User: The target is a HEAT repeat domain-containing protein from Chloroflexota: MSERARKSLKRAAVGAAVGLTLGFAIGWWLWPVQYTNTAPTVLRQDYRDDYVVMVATAYEVDGDRERARERLKLLDPDEPAAPVVELAERLVEAGGSADDITRLARLAWALGATTSTLIPYLEGPP

The starting nanobody is: EVQLVESGGGLVQPGRSLTLSCAASGSISSISLAGWYRQAPGKQRELVAAINLSGTYAADSVKGRFTISRDNAKNSIYLQMNSLRPEDTALYYCARSETYYFPGVYWGQGTQVTVSS

Predicted structure:
Amino acid sequence: MSERARKSLKRAAVGAAVGLTLGFAIGWWLWPVQYTNTAPTVLRQDYRDDYVVMVATAYEVDGDRERARERLKLLDPDEPAAPVVELAERLVEAGGSADDITRLARLAWALGATTSTLIPYLEGPP
Amino acid sequence: EVQLVESGGGLVQPGRSLTLSCAASGSISSISLAGWYRQAPGKQRELVAAINLSGTYAADSVKGRFTISRDNAKNSIYLQMNSLRPEDTALYYCARSETYYFPGVYWGQGTQVTVSS
């Protein structure tokens, strides 16, 4: 067996290892850049919306306005009702569940907030 | 600049009635949201009743006893309060908004309603 064949095989193996390493690094590097520019506001809004729905559902069961206010201060300390109104308005525009809109509208009212759009929902789902 | 002036508050006995009124001194959009808030001592301000172009709503605690109405010609809104109870004792505020959103942009100074024997 030739020393030359073994040396050539080692150089080919090194070249393959370098190529694979660069390919993984480039793929891994492109992943972090994409996440910082394209997703965070939408994903954060989805989590906030889920939290608001959870608070409104709990309020529907326990009627504890002040607990709901404290929970919503995590989202907006100065205007706890604002996230509730904003979500309810988006659901109206999107044709969302009338039950969810009513639940949100009633929570917002209890916190001292409403809109012209939400007033018809306050009596219950149509 | 819009200013809101409330009137009609006072001291009344339980079971009696009062009518609150709120007159605006400036031009307000015909699509505006208007309403009444109240704040009892040591409590958070609460939304009592609201009115817009399509309808009215009153809080569950006053439903059937309080009625909100408006007179667009006089640029005024009213709160008819019947069967008053001691727990209705509060400072009552008129509020109006041009942006469809409450809490509104324009607030009155408030009128005191006291329900006591």

Where do they meet?

Model: With each chain numbered sequentially, the nanobody's framework and CDR2 cover the target's helical W109, while its CDRs reach the G112–T115 loop and nearby S116 and I119. All structures and binding effects here are computed, and only experiments could confirm them.

User: Binder Y57, in CDR2, touches target W109, L122 and E123. What does Y57A do?

Model: Predicted affinity is higher, and the replacement is kept. Alanine contacts target W109, I119 and L122, while binder Q44 and T56 gain hydrogen bonds. Removing the ring may let CDR2 settle closer.

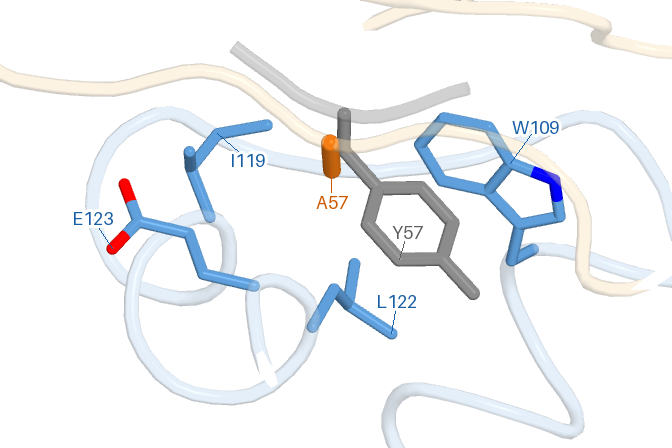
Y57A beside target W109, I119, L122 and E123, with the old side chain gray, the new orange and the target blue. These views use one predicted model apiece and draw its polar contacts as dashes; the discussion ignores those that don't recur across predictions.

User: Building on that, what about A50L, where CDR2 rests against target W109?

Model: The modelled interface deteriorates sharply, so A50 stays. No reliable binding arrangement emerges, probably because leucine lacks room beside the tryptophan.

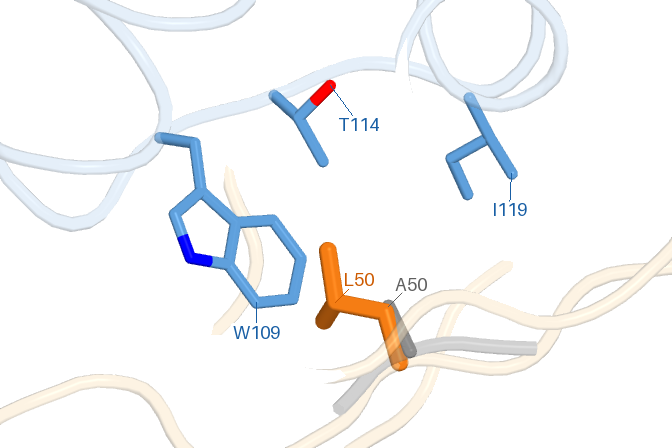
A50L with target W109, T114 and I119.

User: CDR2's N52 hydrogen-bonds to the target's S116 backbone and touches I119. How does N52T fare?

Model: The modelled interface improves, making this the best design so far. Threonine gives up that bond but lies against both residues, suggesting that a compact fit matters more here.

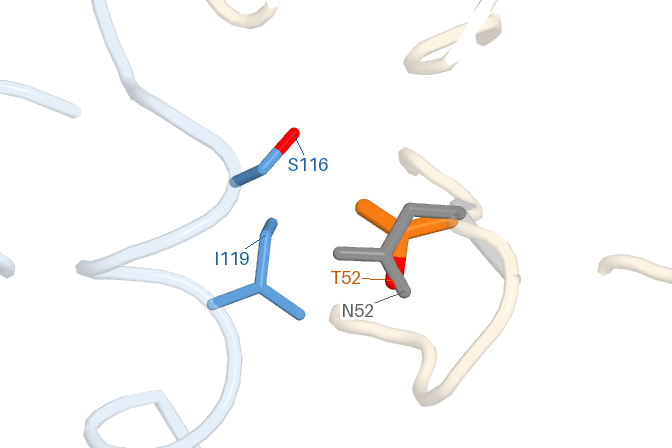
N52T with target S116 and I119, the old binder laid onto the new pose.

User: In CDR1, S32 grazes target S116 and L33 touches T115; CDR3's F102 contacts target T114 and pairs with its backbone. What about S32R, L33Q and F102S together?

Model: Predicted affinity is far lower, and the mutant is dropped. Binder R32 has no stable partner, Q33 keeps T115 and bonds to the target's S116 backbone, and S102 loses T114. Binder Y100 also loses its backbone bond to S116. Disrupted CDR3 pairing is a plausible cause, though no replacement is isolated.

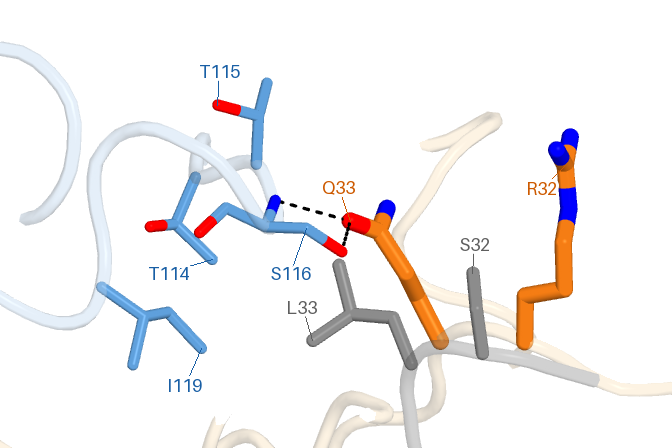
L33Q and S32R with target T114, T115, S116 and I119.

User: CDR2's A59 only brushes target W109. What happens with A59P?

Model: A59 stays, as predicted affinity is much lower with proline. It packs against W109, but binder Q44 and K63 lose hydrogen bonds to target R69 and L122, even as binder E46 gains a salt bridge. Proline's rigid backbone may shift the neighboring framework.

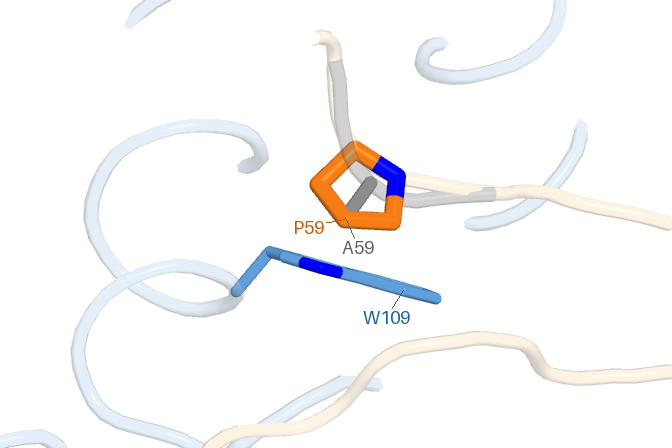
A59P beside target W109.

User: Binder L33 touches target T115, Y101 touches V85 and T115, and F102 pairs with T114. What do L33R, Y101T and F102Q do?

Model: The modelled interface deteriorates severely, and none is kept. The nanobody finds no convincing placement. Losing three hydrophobic side chains may be responsible, but their shares cannot be separated.

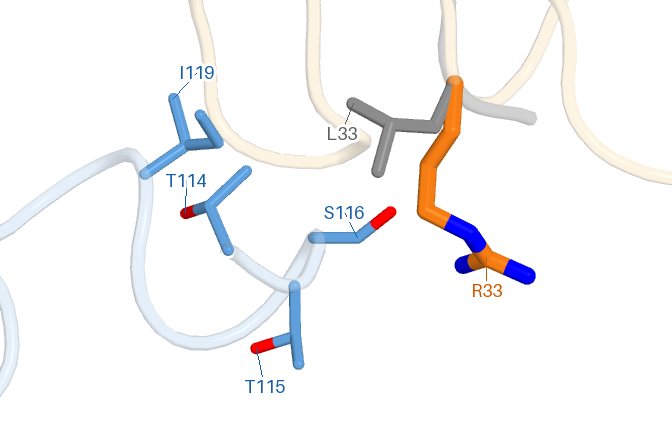
L33R with target T114, T115, S116 and I119, the mutant laid onto the earlier pose.

User: CDR3's Y100 lies against target T115 and pairs with the S116 backbone. And Y100W?

Model: Predicted affinity is far lower, so tyrosine remains. There is no dependable pose to interpret, though the larger ring may not fit.

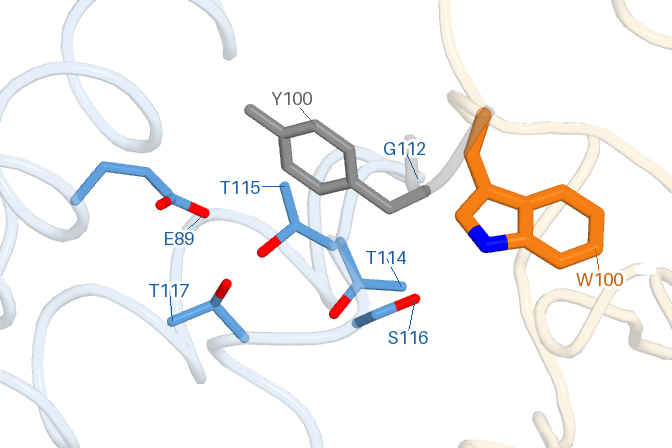
Y100W laid onto the earlier pose, near target E89, T115 and S116.

User: Binder A34 in CDR1 and S54 in CDR2 make no lasting contact, while F102 holds target T114. What about A34L, S54G and F102L?

Model: Predicted affinity is higher, and all three carry forward. Binder L34 and G54 still lack steady contacts, and L102 preserves the packing and backbone bond with T114. Binder S32 gains a hydrogen bond to target S116, and L33 reaches I119. The loops may seat better, but no single replacement can take credit.

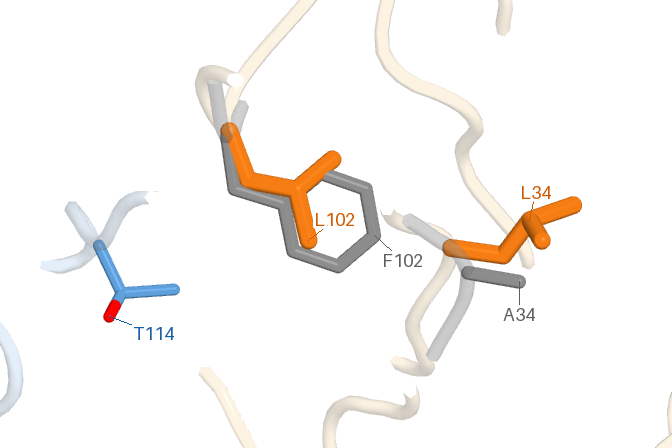
F102L and A34L with target T114.

User: CDR2's T56 skims target I119 and E123. What does T56N do?

Model: Predicted affinity is about level with the best design so far, which stands. Asparagine makes a backbone hydrogen bond to E123, apparently with little net benefit.

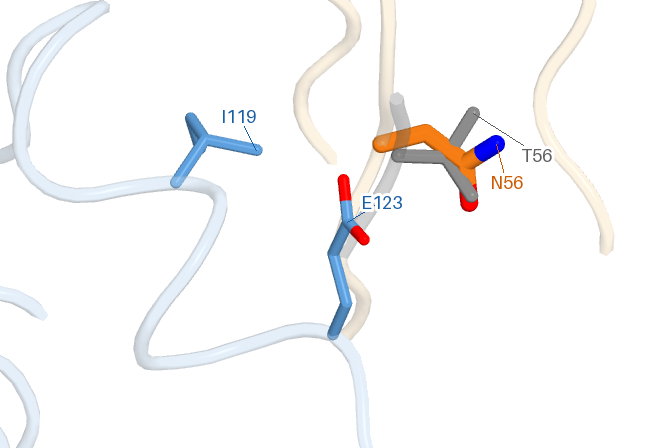
T56N with target I119 and E123.

User: Binder T52 contacts target S116 and I119, A59 meets W109, and Y101 meets V85 and T115. How do T52N, A59W and Y101N fare?

Model: The modelled interface deteriorates, and the mutant is set aside. Binder N52 adds hydrogen bonds to target S116 as S32 loses its own, W59 additionally reaches target A110, and N101 loses V85. Undoing N52T and removing the tyrosine ring could both contribute.

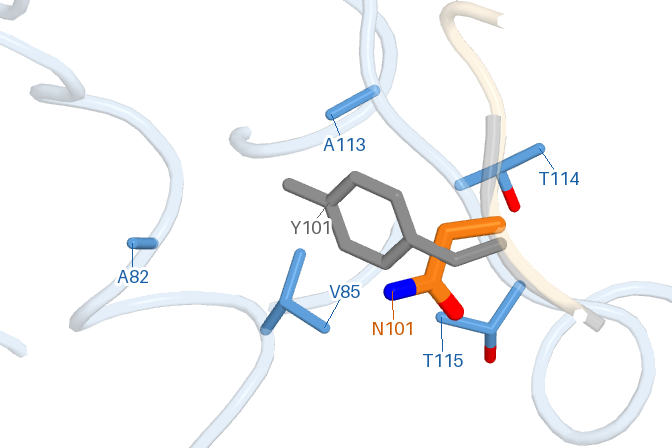
Y101N with target A82, V85, A113, T114 and T115.

User: CDR2's G55 is at the fringe of target I119 and E123. What about G55L?

Model: Predicted affinity hardly moves, so glycine stays. Leucine touches target P120 while binder D60 loses target P126, perhaps an even trade.

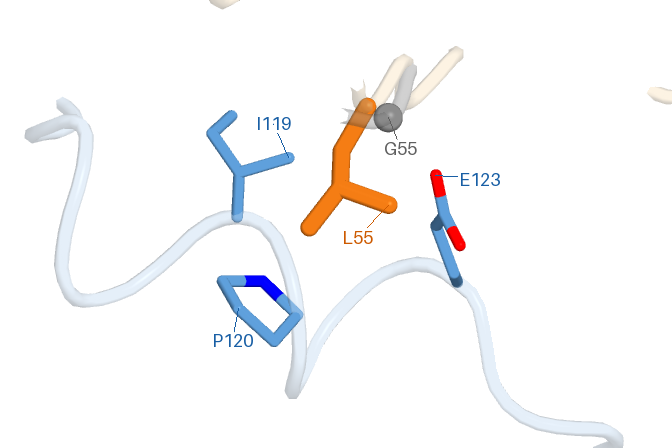
G55L with target I119, P120 and E123.

User: Binder L102 packs and pairs with target T114. What follows from L102W?

Model: Predicted affinity is lower, and leucine is retained. Tryptophan loses T114 and merely grazes target G112 and A113. Binder Y100 loses its backbone bond, and Y101 its contact with target T115, suggesting that the bulk pries CDR3 away.

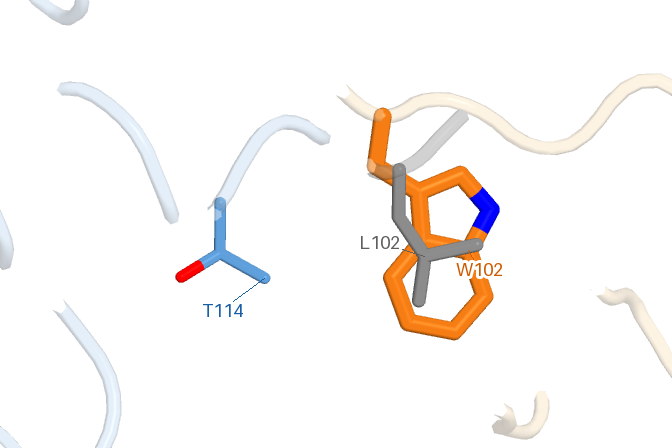
L102W beside target T114.

User: Back at binder T56, with its faint contact to target I119 and E123, what about T56I?

Model: The modelled interface is comparable, and the replacement is not adopted. Isoleucine only skims the same residues, so it probably buries little extra surface.

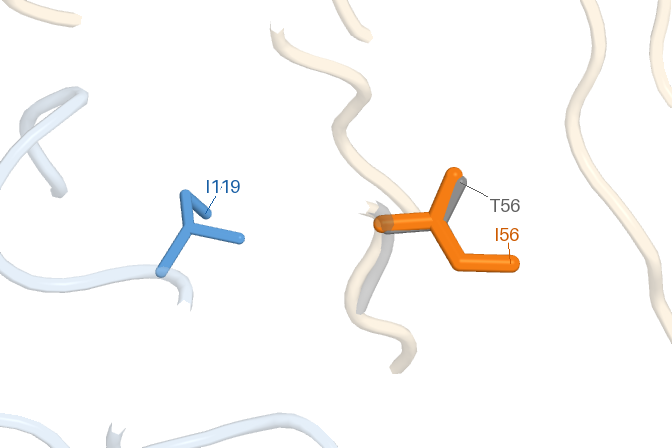
T56I beside target I119.

User: Binder T52 touches target S116 and I119, A58 brushes W109, and Y100 holds T115 and S116. What do T52S, A58S and Y100H do?

Model: The best design so far stands, with predicted affinity essentially unchanged. All three preserve those contacts, and binder H100 adds a hydrogen bond to target E89. These modest replacements seem to keep the fit, though opposing effects could cancel.

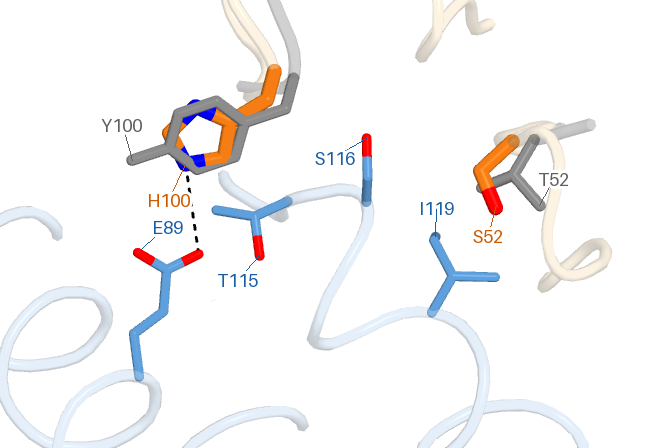
Y100H and T52S with target E89, T115, S116 and I119.

User: And T56L, again where the binder grazes target I119 and E123?

Model: Predicted affinity is similar, so threonine remains. Leucine bonds to E123 through its backbone, as asparagine does. The side chain here appears to matter little.

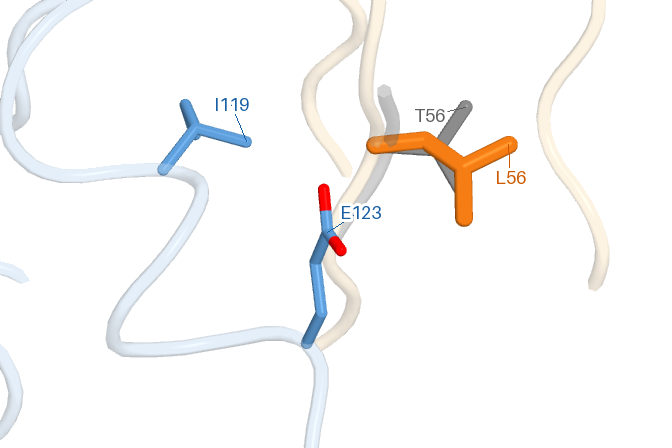
T56L with target I119 and E123.

User: Which design is best overall?

Model: The one carrying A34L, N52T, S54G, Y57A and F102L, with far higher predicted affinity than the start: EVQLVESGGGLVQPGRSLTLSCAASGSISSISLLGWYRQAPGKQRELVAAITLGGTAAADSVKGRFTISRDNAKNSIYLQMNSLRPEDTALYYCARSETYYLPGVYWGQGTQVTVSS

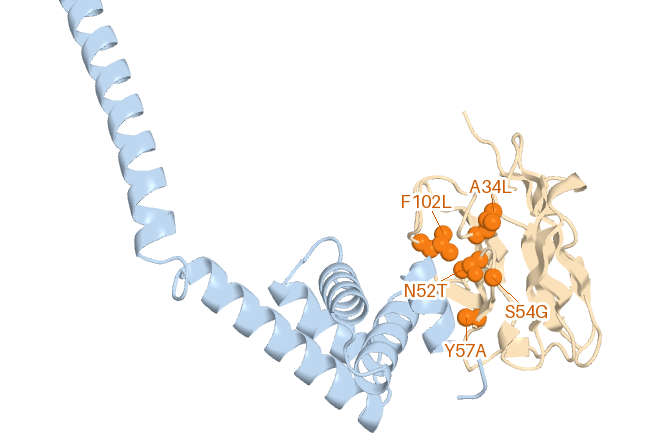
The final complex, with the target pale blue, the binder pale orange and side chains that differ from the start as orange spheres.

User: What does this target want from a binder?

Model: The predictions favor a close fit around target W109 and I119, with alanine at binder positions 50, 57 and 59 and a compact residue such as threonine at 52. Framework Y37 and L47 hydrogen-bond to target G112 and W109, and binder L33 supplies hydrophobic packing.

In CDR3, they favor backbone pairing from positions 100 and 102 to target S116 and T114. That goes with tyrosine or possibly histidine at 100, leucine or phenylalanine at 102, and Y101 against target V85. Binder positions 55 and 56 look tolerant. The predictions argue against extra bulk at 50, proline at 59, tryptophan at 100 or 102, and making 33 and 102 polar together.